# Fitting a minibinder to a SpoOB domain-containing protein

How does a small protein hold on to a surface where charged, polar and greasy groups lie side by side? Every polar group it covers gives up water and needs something in return. That is the problem posed by our target, a SpoOB alpha-helical domain-containing protein from a Syntrophomonadaceae bacterium.

Target sequence: MNGQKTVDLLREIRHDFGNHLQVIMGYLDLGNPQQARKYIIKLIEEMAAERLIFESTDADTALYLYQQLLLSRELGVILRYDEIKIKSPDLLQLKNEPWHSLQQVLAAWKAENSDAEPMVYLEIYEKDDGIDLLYSCEGMEPGSLIVEVRK

Starting minibinder, 92 residues: MPRVVSVEAEKIEYDGEPALLFFIVIEDENGEELFFRVQVQEDVISFFIPSREFYDIIRDAVREVLEEVDWEETSEEELAELLFEQVKERLQ

Predicted structure:
Amino acid sequence: MNGQKTVDLLREIRHDFGNHLQVIMGYLDLGNPQQARKYIIKLIEEMAAERLIFESTDADTALYLYQQLLLSRELGVILRYDEIKIKSPDLLQLKNEPWHSLQQVLAAWKAENSDAEPMVYLEIYEKDDGIDLLYSCEGMEPGSLIVEVRK
Amino acid sequence: MPRVVSVEAEKIEYDGEPALLFFIVIEDENGEELFFRVQVQEDVISFFIPSREFYDIIRDAVREVLEEVDWEETSEEELAELLFEQVKERLQ
Repeated sequence: MNGQKTVDLLREIRHDFGNHLQVIMGYLDLGNPQQARKYIIKLIEEMAAERLIFESTDADTALYLYQQLLLSRELGVILRYDEIKIKSPDLLQLKNEPWHSLQQVLAAWKAENSDAEPMVYLEIYEKDDGIDLLYSCEGMEPGSLIVEVRK
Repeated sequence: MPRVVSVEAEKIEYDGEPALLFFIVIEDENGEELFFRVQVQEDVISFFIPSREFYDIIRDAVREVLEEVDWEETSEEELAELLFEQVKERLQ
């Protein structure tokens, strides 16, 4: 990942963090510490769910997968990684995955569920000849979308 | 006994690049029709499956067709025929 992309990612994270602090301050200013506490707990849970990226991958893989997670929000998808078993992001980066296949998941999910943002769980496995992406989604059978990424 | 009912192929443009779609219908042992969709683009193959039972058959059949021909230079009709025969053979 080049330095400009890393700085852009850090800028986005810092901006979001600042916005979160403003929301918390807003609840406190309104005299609603219970809502402030609930908001903080939600943020802690989101950070904990993202922990797998940073604890189970190298730096290049972690940065790439986190960027892909942020991009998924632009599709209206809540992406969560359940397993990350790859040694390098290179093949995923070459094919811009999971971004491309998430659009297929979203299209399939919207045919079944029109109103809510989907929660998509993703397992990523190294194979002898590439990488497999196994998607799970509420309202769909686990493993109903299998994406084989090959060179 | 399961049988392949139909295969259709469609060449599309996805995100500015060529892609191939297959639509496969298999009738299972109970007479129920199962719909499979496969998308091929730049050596990424996506399998939308209603059941894991036939996944290996569909996967192997698609890979064989892609080994046999250059799909970008092959008509939709021929691609569908090739996949139909590969699935049919594997179901026997």

Every structure and every effect on binding here comes from computation, not experiment. Each round alters the best design so far, the parent sequence. At the outset, the binder has no reliably predicted position on the target.

## The binder's strands and first helix

Would you keep or drop Ile49 to Phe, in the binder's fourth strand? Either way; predicted binding hardly shifts. Neither the branched chain nor the aromatic ring gives a dependable placement, and Ile49 stays.

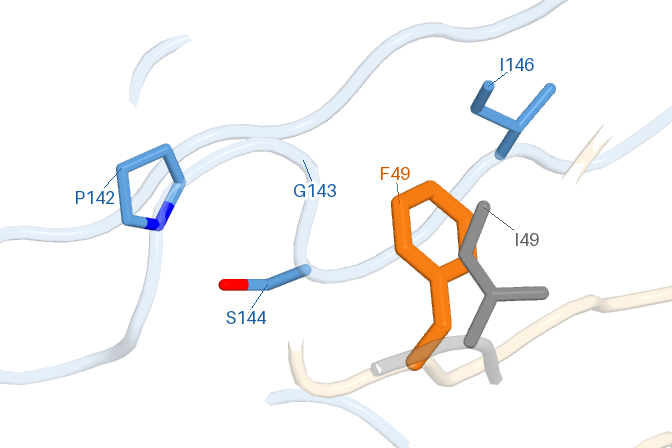
Ile49 to Phe, with the old side chain gray, the new one orange, and target Pro142, Gly143, Ser144 and Ile146 blue. These views use one predicted model apiece and draw its polar contacts as dashes; the text goes by what most predictions agree on, which may be fewer bonds.

Does Ile49 to Thr, with Tyr55 to Gly and Arg59 to Glu in the first helix, make the design bind more or less avidly? Less avidly, by prediction, so we discard it. Glycine tends to destabilise helices, but neither design is placed well enough for contacts to explain the loss.

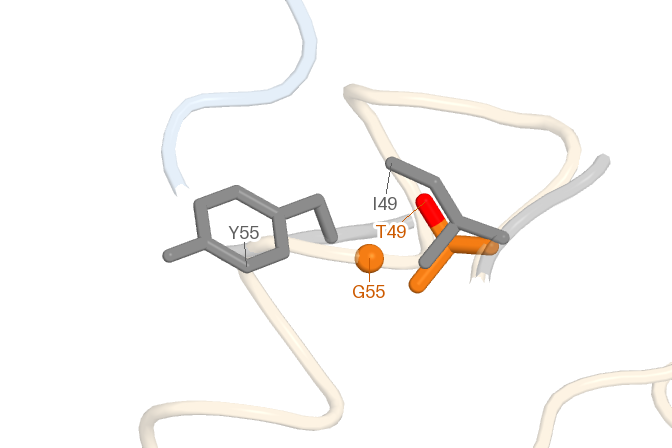
Ile49 to Thr and Tyr55 to Gly, with the old binder laid onto the new pose and no target residue near enough to draw.

What is the effect of Asp43 to His in a loop, plus Phe47 to Glu and Ile49 to Glu in the fourth strand? Unfavourable: computed binding suffers, and the parent sequence stands. Two nearby negative charges may suit this strand poorly, though there is still no trustworthy complex to inspect.

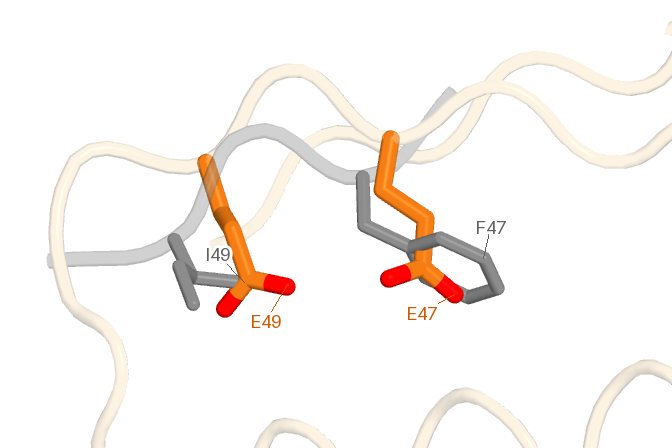
Ile49 to Glu and Phe47 to Glu, with the old binder overlaid on the new pose and no target residue within drawing range.

Would you keep Gln39 to Ile in the third strand, together with Phe47 to Leu and Arg59 to Lys? Drop them; predicted binding weakens. The position remains uncertain, so no contact accounts for this.

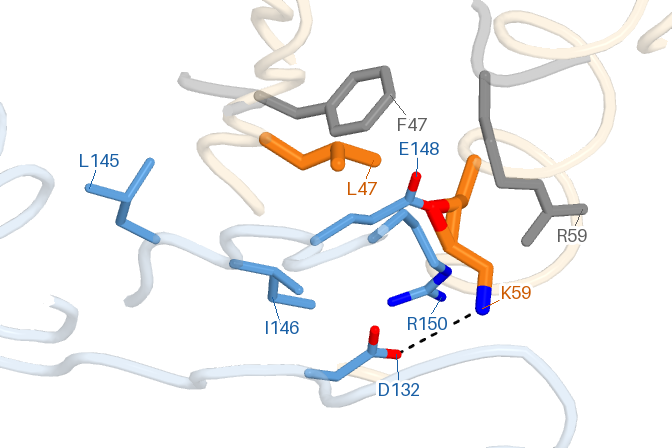
Phe47 to Leu and Arg59 to Lys, near target Asp132, Leu145, Ile146, Glu148 and Arg150.

With Tyr14 to Gln in the first strand, does the binder hold more or less avidly? About equally, in the model. Trading the ring for an amide leaves the placement unresolved, and Tyr14 remains.

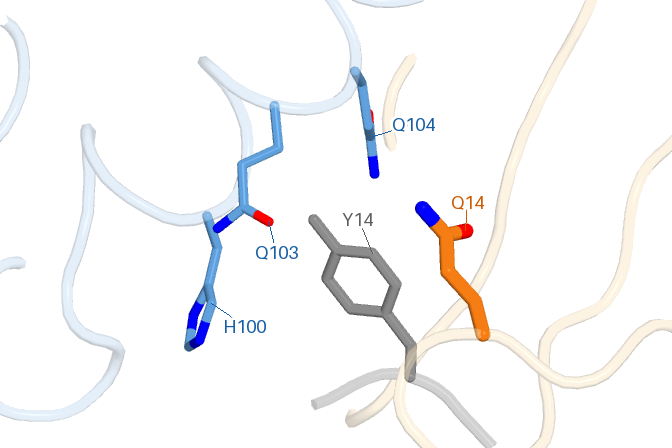
Tyr14 to Gln, beside target His100, Gln103 and Gln104.

## Around the target's His100 and Gln104

How would you characterise Glu42 to Trp, in the loop before the binder's fourth strand? Strongly favourable: predicted binding improves greatly. A well-defined complex appears, with Trp42 resting against target His100. A broad ring plausibly offers histidine a better packing surface than a flexible carboxylate does. Trp42 enters the parent sequence.

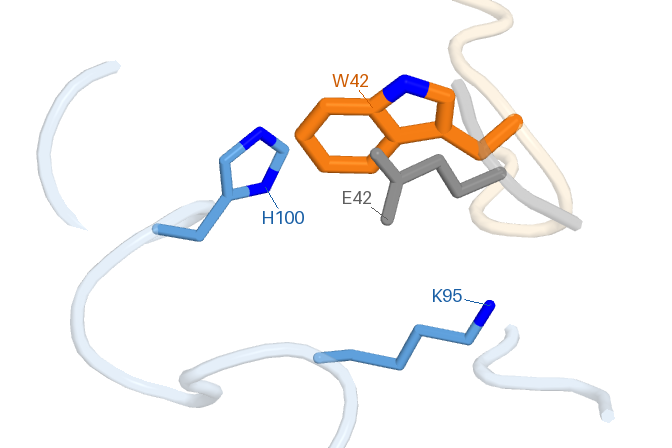
Glu42 to Trp, with target Lys95 and His100.

Would you keep Gln39 to Phe, Phe47 to Leu and, in a loop, Pro50 to Ala? Drop them; modelled binding suffers badly. In the parent sequence, Gln39 grazes target Gln104 and Pro50 lies against target Pro142. Phe47 contacts target Ile146 and Glu148 and pairs its backbone with that of Ile146. The variant has no reliable placement, and we cannot blame any one substitution.

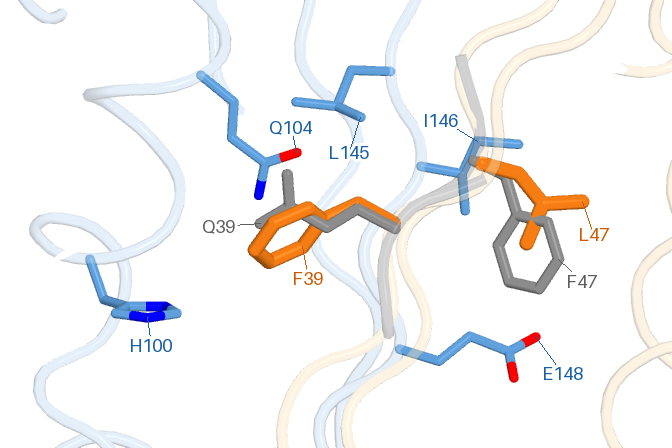
Phe47 to Leu and Gln39 to Phe, laid onto the earlier pose, with target His100, Gln104, Leu145, Ile146 and Glu148.

Does Ser46 to Arg, in the fourth strand, give more or less avid binding? About equally avid, by prediction. Serine hydrogen-bonds to target Gln104, whereas arginine reaches the target's Glu97 for a salt bridge, bonds to Ser101 and lies along Leu145 and Val147. Meanwhile, binder Tyr14 loses its contacts with target His100 and Gln104, so gains and losses may cancel. The parent sequence is unchanged.

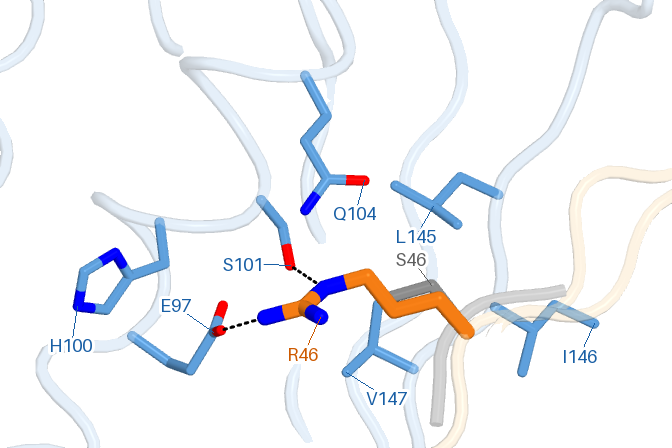
Ser46 to Arg, among target Glu97, Ser101, Gln104, Leu145 and Val147.

What is the effect of Val44 to Thr, Ser46 to Arg and Phe48 to Trp, all in the fourth strand? Favourable: computed binding improves, and all three carry forward. Val44 leans on target Lys95, while Thr44 only brushes target residues 147 to 149. Arg46 again pairs with Glu97. Trp48 keeps phenylalanine's contacts with target Gln104, Ala108, Met140, Pro142 and Leu145, and adds Val105. Binder Ile49 gains contact with target Ser144, and Tyr14 again lets go. Since Arg46 alone changes little, the gain probably needs at least one of its companions.

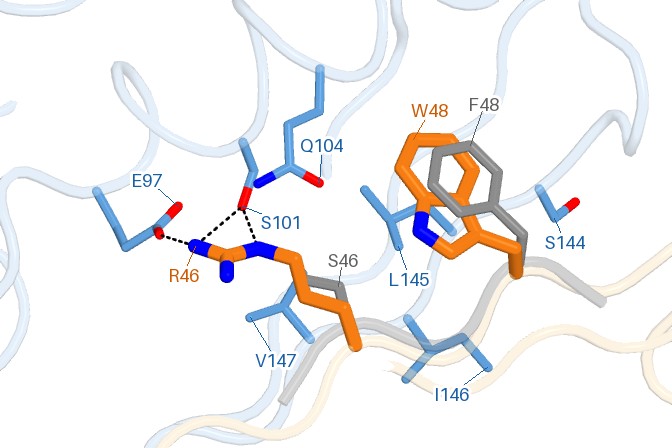
Phe48 to Trp and Ser46 to Arg, with target Glu97, Ser101, Gln104, Leu145 and Val147.

## Along the paired strands

Would you keep Gln39 to Glu, Asp43 to Asn and Tyr55 to Thr? Keep them; predicted binding improves, giving a new parent sequence. Position 39 still only grazes target Gln104. Asn43 trades a salt bridge with target Lys95 for a hydrogen bond, retains backbone pairing with target Arg150, and adds packing and another bond to that residue's backbone. Thr55 gives up tyrosine's bond to target Glu148 and most of its contact with Ile146.

Elsewhere, binder Thr44, Arg46 and Ile49 gain hydrogen bonds to target Lys95, Gln104 and Gly143, respectively, while Arg46 and Trp48 shed some packing. The new bonds may outweigh the losses, but the credit belongs to the set.

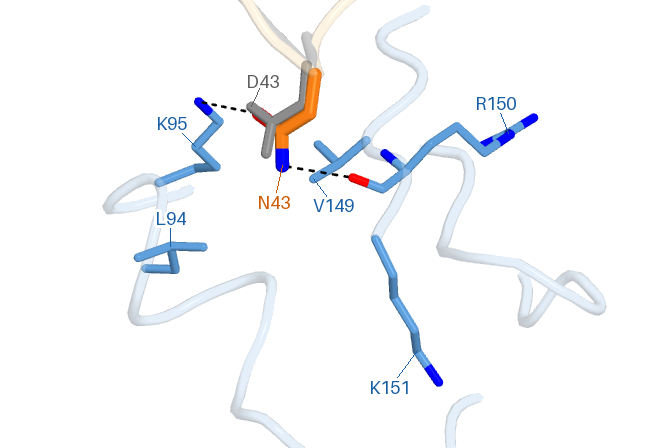
Asp43 to Asn, near target Lys95, Val149 and Arg150.

Does the Ile49 to Val variant bind more or less avidly? About equally, the model says. Both residues hydrogen-bond through their backbones to target Gly143 and Ser144, while packing moves from target Ile146 to Ser144. Both are beta-branched and suit a strand, which may explain the tolerance. Ile49 stays.

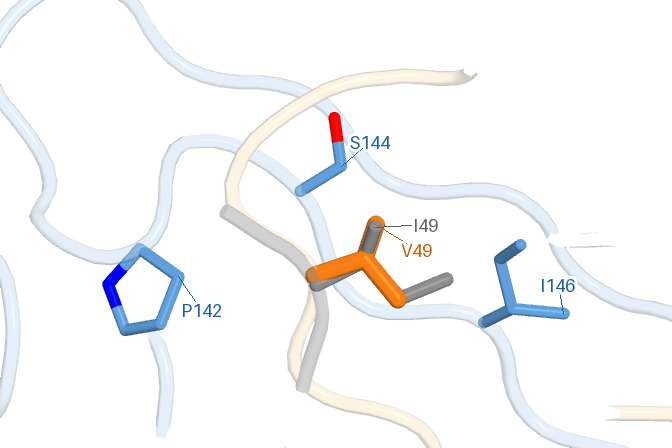
Ile49 to Val, beside target Pro142, Ser144 and Ile146.

How would you characterise Arg46 to Leu? Strongly unfavourable: predicted binding falls sharply and the placement becomes uncertain. Arg46 forms a salt bridge with target Glu97 and hydrogen bonds to His100, Ser101 and Gln104. Leucine's side chain can do neither, which probably leaves this polar patch unsatisfied. We retain arginine.

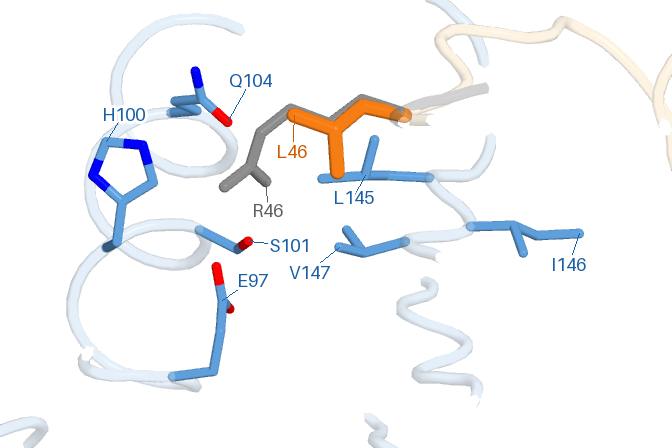
Arg46 to Leu, laid onto the earlier pose, with target Glu97, His100, Ser101 and Gln104.

Would you keep Arg46 to Val, Phe47 to Asn and Ile49 to Thr? Drop them; computed binding suffers severely, and no dependable complex remains. The set removes arginine's polar network along with two hydrophobic side chains that cover target Ile146. Any of these losses could contribute.

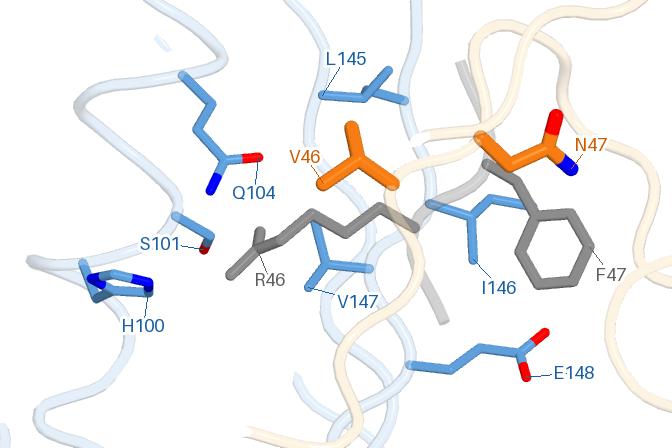
Arg46 to Val and Phe47 to Asn, near target Ser101, Gln104, Ile146 and Glu148.

## The fourth strand and its flanks

With Asn43 to Lys, Phe47 to Trp and Arg59 to Met, is binding more or less avid? Far less avid, by prediction, with no clear placement, so we discard the set. Methionine cannot replace Arg59's salt bridges to target Asp132 and Glu148. Lysine brings positive charge where Asn43 meets target Lys95 and Arg150, and tryptophan may crowd Phe47's place over Ile146. We cannot separate these possible causes.

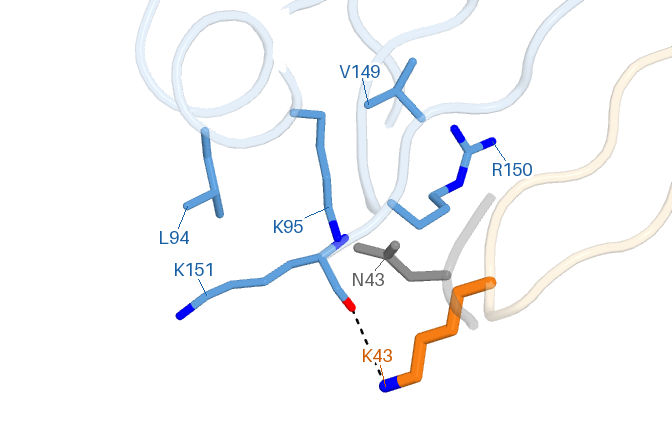
Asn43 to Lys, with target Lys95, Val149, Arg150 and Lys151.

What is the effect of Trp48 to Phe, Pro50 to Ile and Arg63 to Lys? Strongly unfavourable: modelled binding drops steeply, and the parent sequence stands. Trp48 sits against target Gln104, Pro142 and Leu145, and Pro50 skims Pro142 and Gly143. Arg63, in the first helix, forms salt bridges with target Asp129 and Glu148. The variant cannot be placed reliably, perhaps because ring size, loop stiffness or arginine's reach matters.

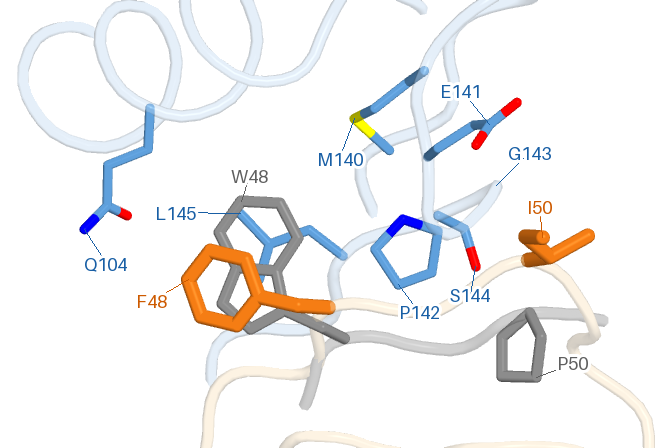
Trp48 to Phe and Pro50 to Ile, laid onto the earlier pose, with target Gln104, Pro142, Gly143 and Leu145.

Would you keep Phe47 to Gly? Drop it; predicted binding suffers greatly, and the binder loses its defined position. Glycine could still make the backbone bond to target Ile146, so the likelier causes are its flexibility and the missing ring over Ile146 and Glu148.

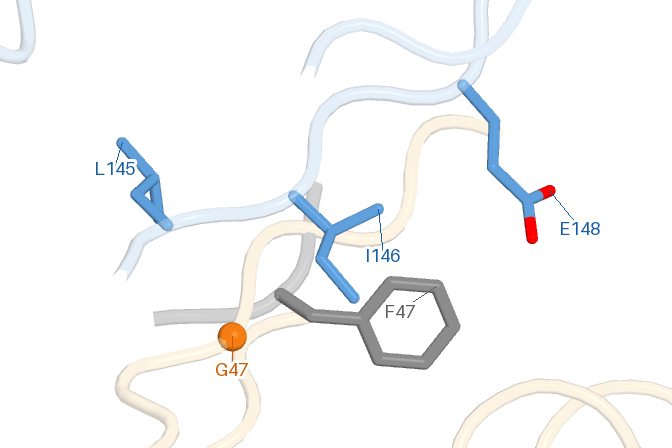
Phe47 to Gly, beside target Leu145, Ile146 and Glu148.

Does the Arg46 to Glu variant bind more or less avidly? Far less avidly, in the prediction, so Arg46 stays. The salt bridge to target Glu97 becomes a meeting of like charges, and the binder shifts, with Glu46 against target Lys95, Val147 and Val149. New contacts form, including a salt bridge from binder Glu39 to Lys95, but Asn43 loses its hydrogen bonds to Lys95 and Arg150. Repulsion and the loss of arginine's bonds plausibly drive the change.

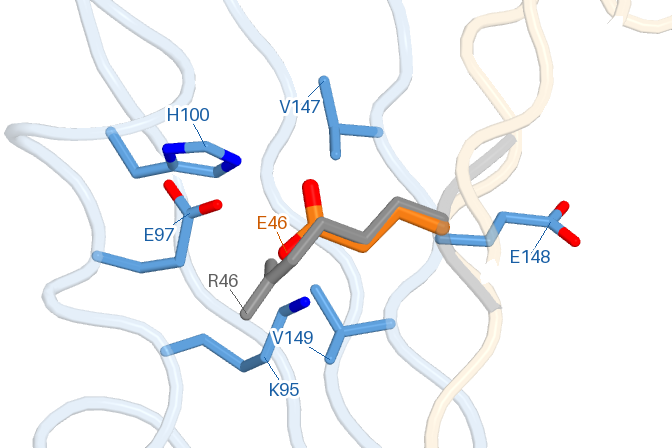
Arg46 to Glu, with the old binder laid onto the new pose, near target Lys95, Glu97, Val147 and Val149.

## The whole interface

The best design carries Gln39 to Glu, Glu42 to Trp, Asp43 to Asn, Val44 to Thr, Ser46 to Arg, Phe48 to Trp and Tyr55 to Thr. It is predicted to bind far better than the start, through a confidently modelled interface.

Final sequence: MPRVVSVEAEKIEYDGEPALLFFIVIEDENGEELFFRVEVQWNTIRFWIPSREFTDIIRDAVREVLEEVDWEETSEEELAELLFEQVKERLQ

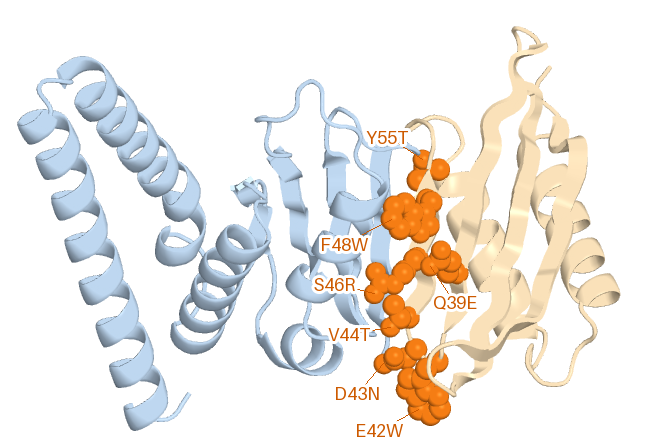
The final complex, with the target pale blue, the binder pale orange and side chains that differ from the start as orange spheres.

What, then, does this target want? The predictions favour a binder strand that pairs with the target's backbone from Gly143 to Arg150, through binder positions 45, 47 and 49 and loop residue 43. They favour phenylalanine at 47 over target Ile146, a large aromatic at 48 against Gln104, Pro142 and Leu145, and isoleucine or valine at 49. Position 46 suits a hydrogen-bond donor, here an arginine that also reaches target Glu97.

On the flanks, polar Asn43 and Thr44 meet target Lys95, while Arg59 and Arg63 face the target's acidic Asp129, Asp132 and Glu148, although none of these four is tested alone. Tryptophan at 42 is favoured as the substitution that first yields a defined complex, even though it is not among the final design's main contacts.

The predictions argue most directly against leucine or glutamate at 46 and glycine at 47. Sets of substitutions that replace Phe47, Pro50 or either of those helix arginines also fare poorly, even when some of the swaps look conservative.